# Fitting a minibinder to an arginine-rich resolvase surface

Arginine is an awkward partner: it is long, flexible and positively charged, and covering it costs interactions with water that a binder must replace. This site on a resolvase from Methylobacterium nonmethylotrophicum is crowded with arginines, set among small polar side chains and a few hydrophobic ones.

The target, possibly one domain of the protein: MAGKMKTGIDPFACKGRQTSIQVRRERARQHAAHVTPVINEVRAGGAMTLRAVADALNARGIPTARGRQWSATQVRRVMTWTA

The starting minibinder, of 69 residues: SELLELAGLAEDDVENLVESVEEGMSEEEVVEIALDVREDKGLPDGSEAEQRARFRRFFAAVKAQLAAQ

The two are predicted to dock like this:
Amino acid sequence: MAGKMKTGIDPFACKGRQTSIQVRRERARQHAAHVTPVINEVRAGGAMTLRAVADALNARGIPTARGRQWSATQVRRVMTWTA
Amino acid sequence: SELLELAGLAEDDVENLVESVEEGMSEEEVVEIALDVREDKGLPDGSEAEQRARFRRFFAAVKAQLAAQ
Repeated sequence: MAGKMKTGIDPFACKGRQTSIQVRRERARQHAAHVTPVINEVRAGGAMTLRAVADALNARGIPTARGRQWSATQVRRVMTWTA
Repeated sequence: SELLELAGLAEDDVENLVESVEEGMSEEEVVEIALDVREDKGLPDGSEAEQRARFRRFFAAVKAQLAAQ
């Protein structure tokens, strides 16, 4: 579980939560846009499955938006954001 | 652990699906991602309808856990 538990005791916390979701979506889309060319490159090099793409990104040392390792799910999520 | 059993995916994949829900992806988007990941791993069992229902339950469970926080 993420250790970033909310401490929102302010009535604006719900409003700020809305804004926070929009910020997270935009950051995810920006990161996806930066990673997509690399994904295309590794696919051209023979990585044909979501897992193979994830392994290639990890081998290159490219972190996800949250600084984690790539998984098949994260690769598929990037495709959702850039579609 | 319930989420892991529902998804039938590796722990890091499940964690990433939870992140998708946190980022506000719709149920249908999350379900489609999960189905594609299972197909990519060669793991589909049961009909597509059964798998979709399974991942809708997964999504609901994630939403419930996030709402409880």

All structures were modeled, and every effect on binding is a computed estimate that no experiment has tested.

At the start, the binder's second helix faced target Arg66, Arg68, Thr73, Gln74 and Arg77, while its third helix ran past target Arg76 and Ala72 to Leu50. Each step mutated the working design, meaning the best binder so far.

## Step 1: Glu15 to Trp, Glu22 to Tyr, Asp40 to Tyr

These three aromatic substitutions were predicted to weaken binding. Glu15 and Glu22 had formed salt bridges with target Arg68 and Arg66, and Asp40 had hydrogen-bonded to the target backbone at Leu50 and Arg51. The variant could not be placed reliably, so lost charge and added bulk both remained possible causes.

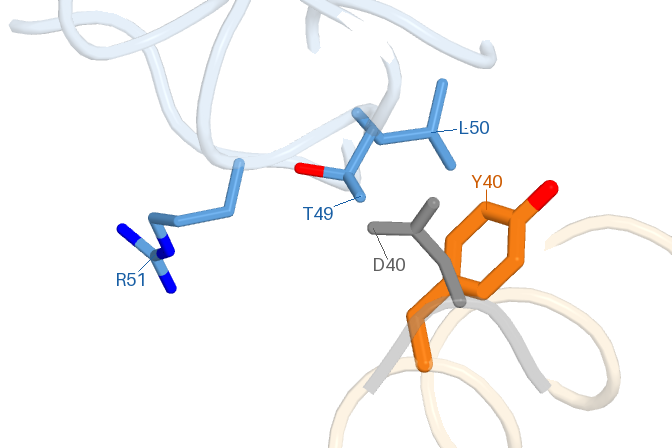
Asp40 to Tyr near target Thr49, Leu50 and Arg51, with the old side chain gray, the new one orange and target residues blue. These views use one predicted model apiece and draw its polar contacts as dashes; the discussion ignores those that don't recur across predictions.

## Step 2: Asn16 to Asp, Glu23 to Asp

With aspartate at both 16 and 23, computed binding went up sharply, and this became the working design. Asp16 kept the hydrogen bonds to target Ser71 and Gln74 while adding negative charge near the arginines. The shorter Asp23 still bridged target Arg66 and Arg77 but left Trp81, and binder Glu15 lost its salt bridge. Better charge complementarity was a plausible reason, though this step could not separate the two mutations.

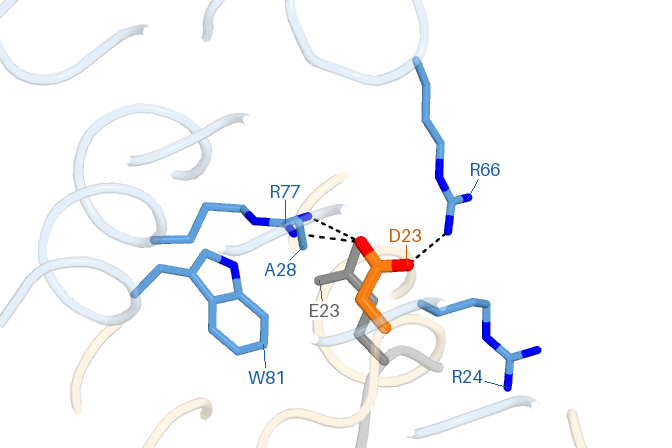
Glu23 to Asp among target Arg24, Ala28, Arg66, Arg77 and Trp81.

## Step 3: Asp16 to Met

Methionine at 16 was predicted to be strongly deleterious, and no dependable binding mode emerged. Its uncharged thioether probably could not replace the carboxylate's hydrogen bonds to target Ser71 and Gln74.

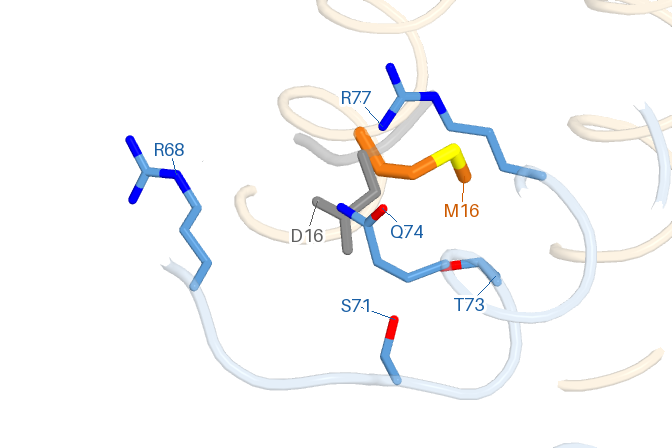
Asp16 to Met beside target Arg68, Ser71, Thr73, Gln74 and Arg77.

## Step 4: Glu15 to Gln, Asp23 to Glu

The predicted effect of this conservative pair was negative. Gln15 hydrogen-bonded to and lay against target Arg68, which Glu15 had only grazed, and Glu23 retained the salt bridges to target Arg66 and Arg77. The contacts did not explain the decline.

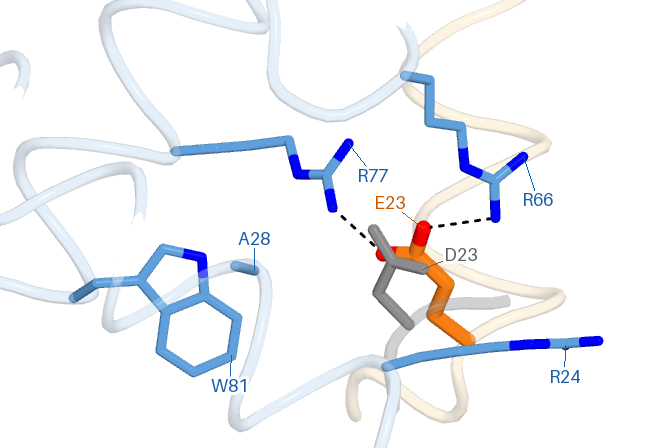
Asp23 to Glu with target Arg24, Ala28, Arg66, Arg77 and Trp81.

## Step 5: Glu19 to Lys, Glu29 to Ala

Computed binding went down with lysine at 19 and alanine at 29. Glu19 had bridged target Arg66, Arg68 and Arg77 and hydrogen-bonded to Gln74; lysine instead set a positive charge beside Arg66. Ala29 scarcely reached target Thr80, and binder Asp16 lost its bond to target Ser71. The charge reversal seemed the likelier cause, but was not tested alone.

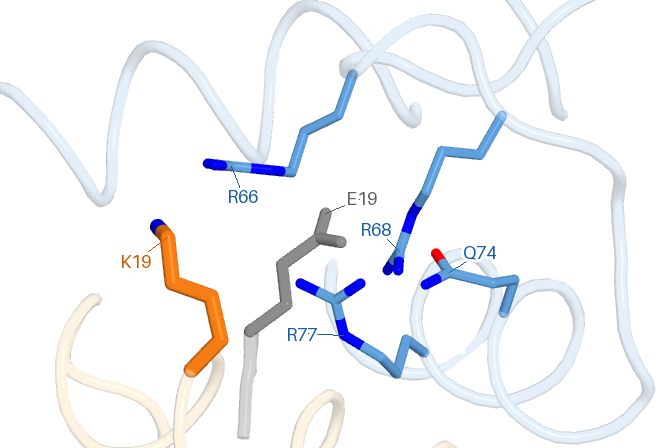
Glu19 to Lys facing target Arg66, Arg68, Gln74 and Arg77.

## Step 6: Glu19 to Gly, Asp23 to Ser

Trading these acids for glycine and serine was predicted to weaken binding greatly. Both positions lost their salt bridges, and binder Glu22 and Gly24 let go of the target too. New contacts from binder Asp12 and Asp13 suggested a shifted pose that could not compensate.

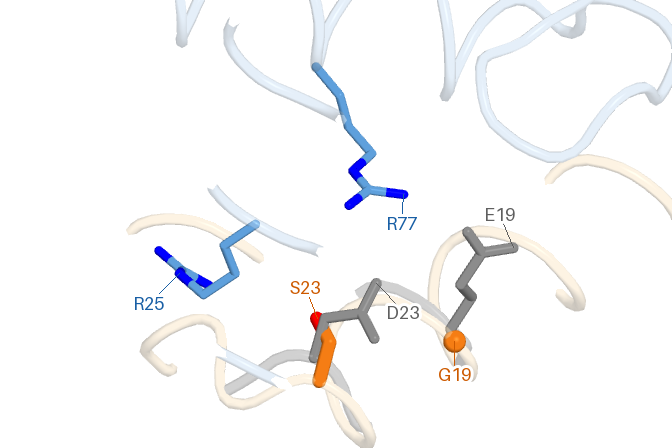
Asp23 to Ser and Glu19 to Gly near target Arg25 and Arg77, with the old binder overlaid on the new pose.

## Step 7: Glu29 to Val, Ile33 to Phe

Valine at 29 with phenylalanine at 33 had a large negative predicted effect. Glu29 had rested on target Thr80, and Ile33 against target Arg76 and Arg77. A rigid ring may have been too bulky there, but the variant's placement was too uncertain to tell.

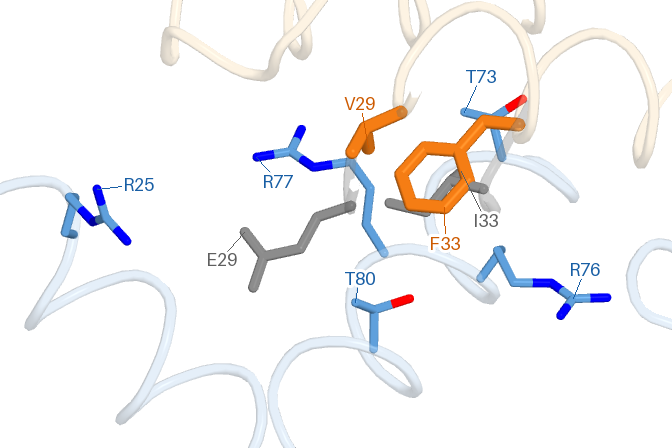
Ile33 to Phe and Glu29 to Val with target Arg25, Thr73, Arg76, Arg77 and Thr80.

## Step 8: Asp16 to Gln, Leu17 to Ile

Together, glutamine at 16 and isoleucine at 17 were predicted to be deleterious. Gln16 still hydrogen-bonded to target Ser71 and made backbone-mediated bonds with Gln74 and Arg77, but carried no charge. Binder Ile17 and Asp13 both loosened their hold on target Thr73, which may have outweighed the new bonds.

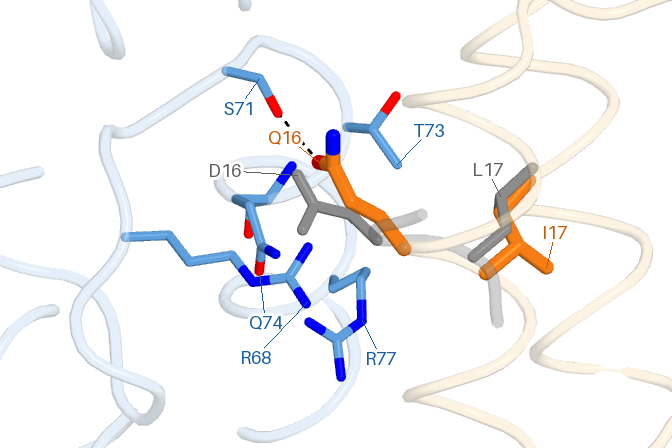
Asp16 to Gln and Leu17 to Ile beside target Arg68, Ser71, Thr73, Gln74 and Arg77.

## Step 9: Asp13 to Gln, Glu19 to Leu, Glu29 to His

Replacing these three acids sent computed binding down steeply and left no trustworthy pose. Asp13 had hydrogen-bonded to target Thr73, and leucine could not reproduce the salt bridges of Glu19. Lost charge was a reasonable suspect, though no single mutation could be blamed.

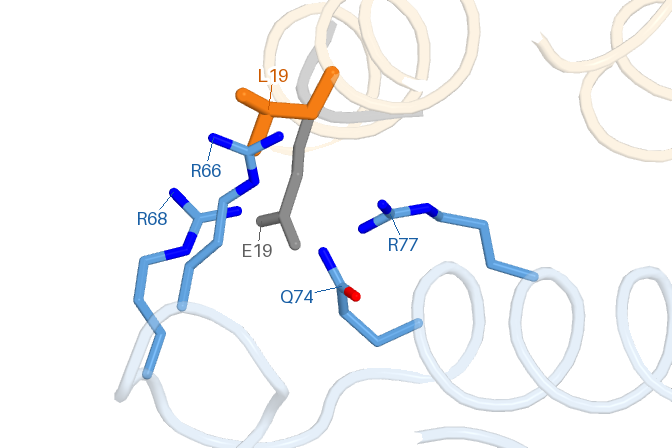
Glu19 to Leu among target Arg66, Arg68, Gln74 and Arg77.

## Step 10: Asp16 to Tyr

Tyrosine at 16 was predicted to weaken binding severely. It lay against target Arg68, Thr73 and Gln74, but the hydrogen bonds to Ser71 and Gln74 disappeared. Neither aromatic packing nor a restored salt bridge from binder Glu15 appeared to make up for them.

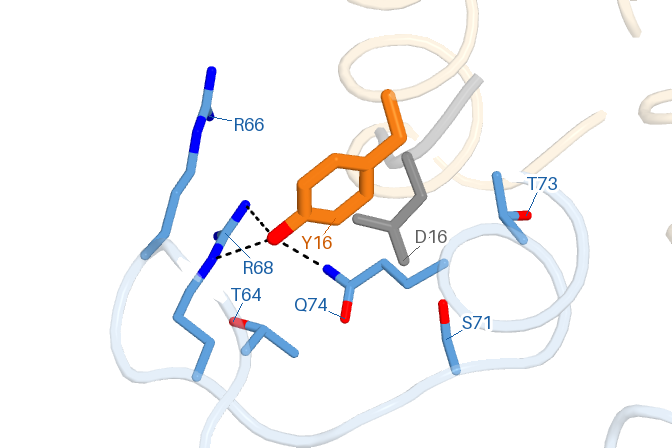
Asp16 to Tyr with target Thr64, Arg66, Arg68, Ser71, Thr73 and Gln74.

## Step 11: Asp16 to Glu, Val37 to Arg

The predicted effect of glutamate at 16 with arginine at 37 was strongly negative. Glu16 kept the charge but lengthened the side chain, while Arg37 put a large cation where valine had fitted against target Ala72 and Thr73. Either could have spoiled the fit, and no reliable complex was available to decide.

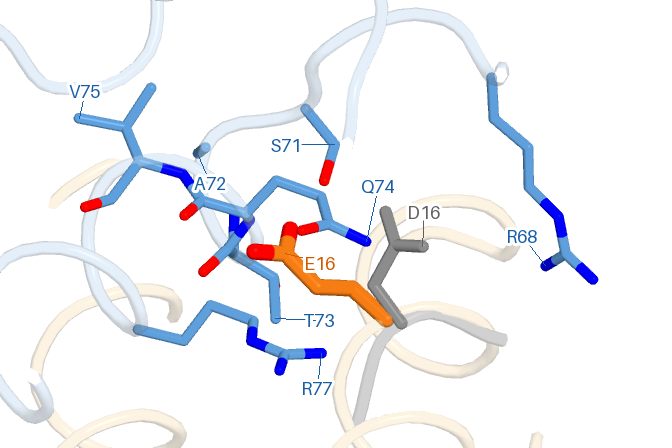
Asp16 to Glu, overlaid on the earlier pose, with target Arg68, Ser71, Ala72, Thr73, Gln74, Val75 and Arg77.

## Step 12: Asp16 to Asn, Leu17 to Val, Glu29 to Arg

Computed binding fell a long way with this trio, and the pose became uncertain. The mutations removed two acids, shortened a side chain touching target Thr73 and added a cation near target Thr80. A more positive binding face probably suited the arginines poorly.

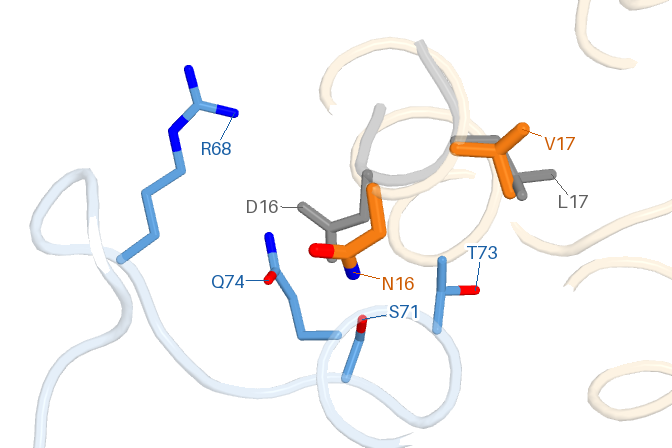
Asp16 to Asn and Leu17 to Val, overlaid on the earlier pose, with target Arg68, Ser71, Thr73 and Gln74.

## Step 13: Asp13 to Glu

Glutamate at 13 was predicted to strengthen binding, and it joined Asp16 and Asp23 in the working design. It preserved the hydrogen bonds to target Thr73, added one to the Ala72 backbone and formed a salt bridge with target Arg51. The extra methylene apparently supplied useful reach.

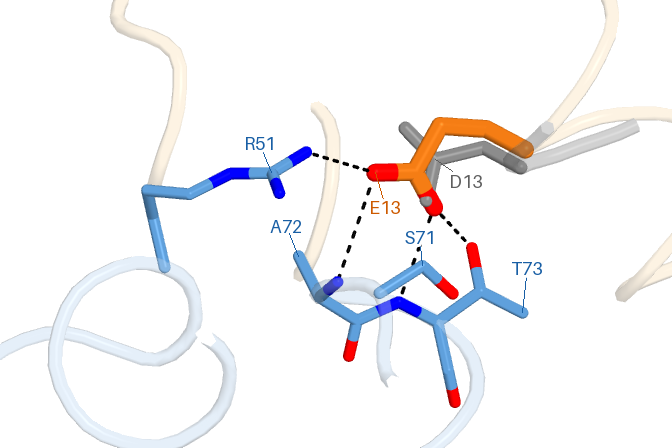
Asp13 to Glu near target Arg51, Ser71, Ala72 and Thr73.

## Step 14: Lys41 to Leu

Leucine at 41 was predicted to be neutral, so the working design stayed unchanged. Lysine had held a like charge near target Arg51, whereas leucine packed against that residue. Perhaps the repulsion from a flexible lysine had cost little.

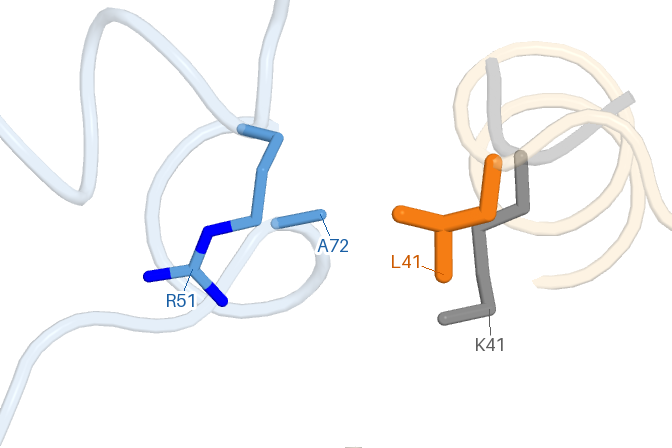
Lys41 to Leu beside target Arg51 and Ala72.

## Step 15: Glu27 to Pro, Glu29 to Gln, Lys41 to Leu

This combination was predicted to be beneficial, and all three mutations were carried forward. Position 27 made no lasting contact before or after, Gln29 stayed on target Thr80, and Leu41 again met target Arg51. Binder Glu13 and Asp23 gained packing against target Ala72 and Trp81, respectively. Since Leu41 alone had been neutral, the gain seemed to require at least one of its companions.

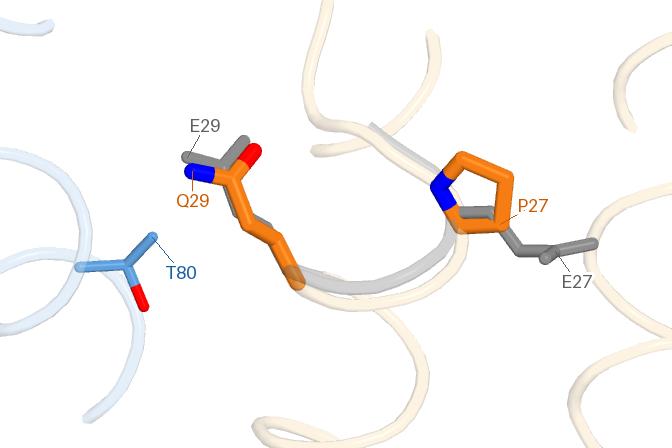
Glu29 to Gln and Glu27 to Pro with target Thr80.

## Step 16: Glu2 to Arg, Glu5 to Arg

Computed binding went up with arginines at 2 and 5, and both entered the working design. These first-helix positions had no stable contact with the target in either form, while binder Glu13 and Met25 lost packing against target Ala72 and Arg77. The contacts left the gain unexplained.

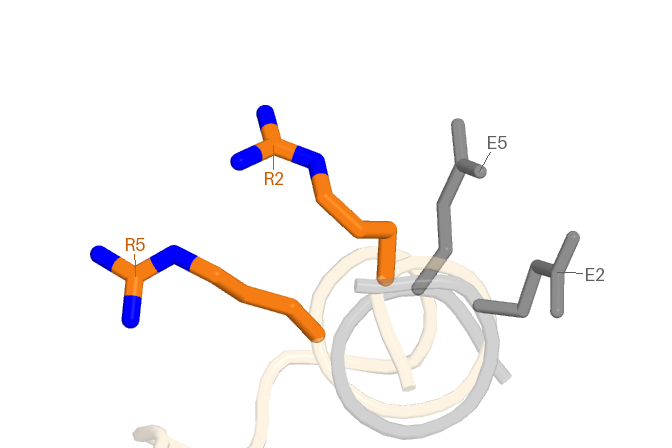
Glu2 to Arg and Glu5 to Arg, with no target residue close enough to draw.

## Step 17: Asp23 to Glu

Restoring glutamate at 23 was predicted to weaken binding. It kept the salt bridges to target Arg66 and Arg77 and even added packing on Ala28 and Trp81, so lost contacts were no explanation. This single mutation isolated a preference for aspartate, consistent with steps 2 and 4. The shorter acid may give up less freedom to form the same bridges.

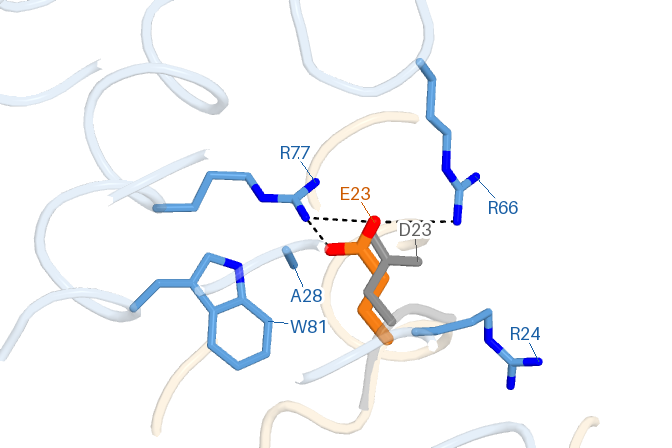
Asp23 to Glu amid target Arg24, Ala28, Arg66, Arg77 and Trp81.

## Step 18: Glu22 to Arg, Ile33 to Val

Arginine at 22 with valine at 33 had a negative predicted effect. Position 22 kept its backbone hydrogen bond to target Arg24 but lost the salt bridge to Arg66. The smaller Val33 touched target Arg76 but no longer Arg77. Either loss could have mattered.

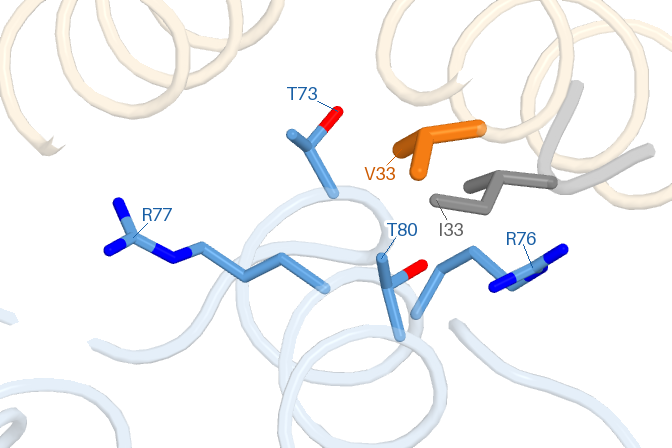
Ile33 to Val against target Thr73, Arg76, Arg77 and Thr80.

## Step 19: Glu13 to Gln, Gly24 to Gln, Met25 to Val

These mutations were predicted to be highly deleterious, and the variant had no convincing placement. Glu13 had bonded to target Ala72 and Thr73, the Gly24 backbone to target Arg25, and Met25 had covered target Thr80 and Trp81. A lost charge, a distorted loop or reduced packing could each have contributed.

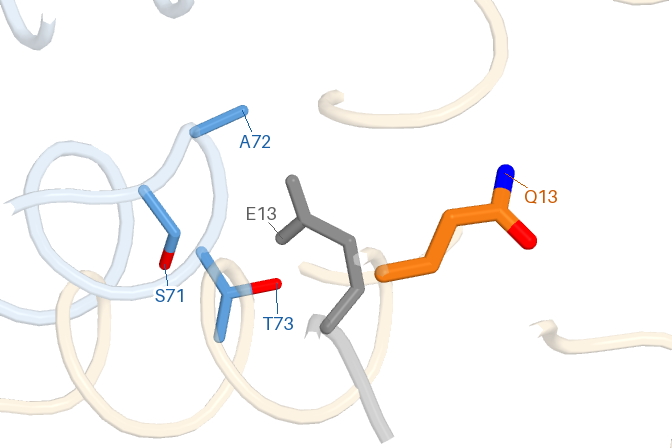
Glu13 to Gln, overlaid on the earlier pose, with target Ser71, Ala72 and Thr73.

## What this target wants from a binder

The best design came from step 16 and was predicted to bind far more strongly than the starting one. Its new residues were Arg2, Arg5, Glu13, Asp16, Asp23, Pro27, Gln29 and Leu41.

Its sequence: SRLLRLAGLAEDEVEDLVESVEDGMSPEQVVEIALDVREDLGLPDGSEAEQRARFRRFFAAVKAQLAAQ

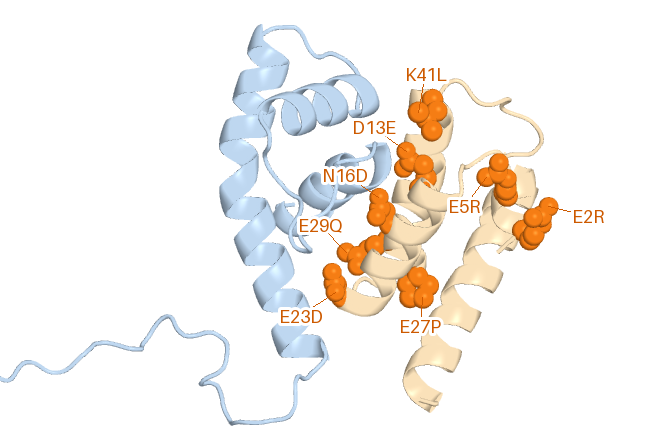
The final complex, with the target pale blue, the binder pale orange and side chains that differ from the start as orange spheres.

The predictions favor an acidic second helix with side-chain lengths matched to their partners: glutamate at 13 for target Ala72 and Thr73, aspartate at 16 for target Ser71 and Gln74, glutamate at 19 among target Arg66, Arg68 and Arg77, and aspartate at 23 for Arg66 and Arg77. They also support keeping binder Leu17, Met25, Ile33 and Val37 for packing, and Glu22, Gly24 and Asp40 for polar contacts, although these, like Glu19, were only mutated in combinations. Binder Ser20 and Asp36 engaged target Arg77 and Arg76 but were never varied.

The models disfavor large neutral residues at 16, removal of the central acids, and new cations or aromatic rings on the binding face, while accepting positive charge on the first helix, away from the target. For predicted binding, putting the right charge at the right distance appeared to matter more than adding contacts.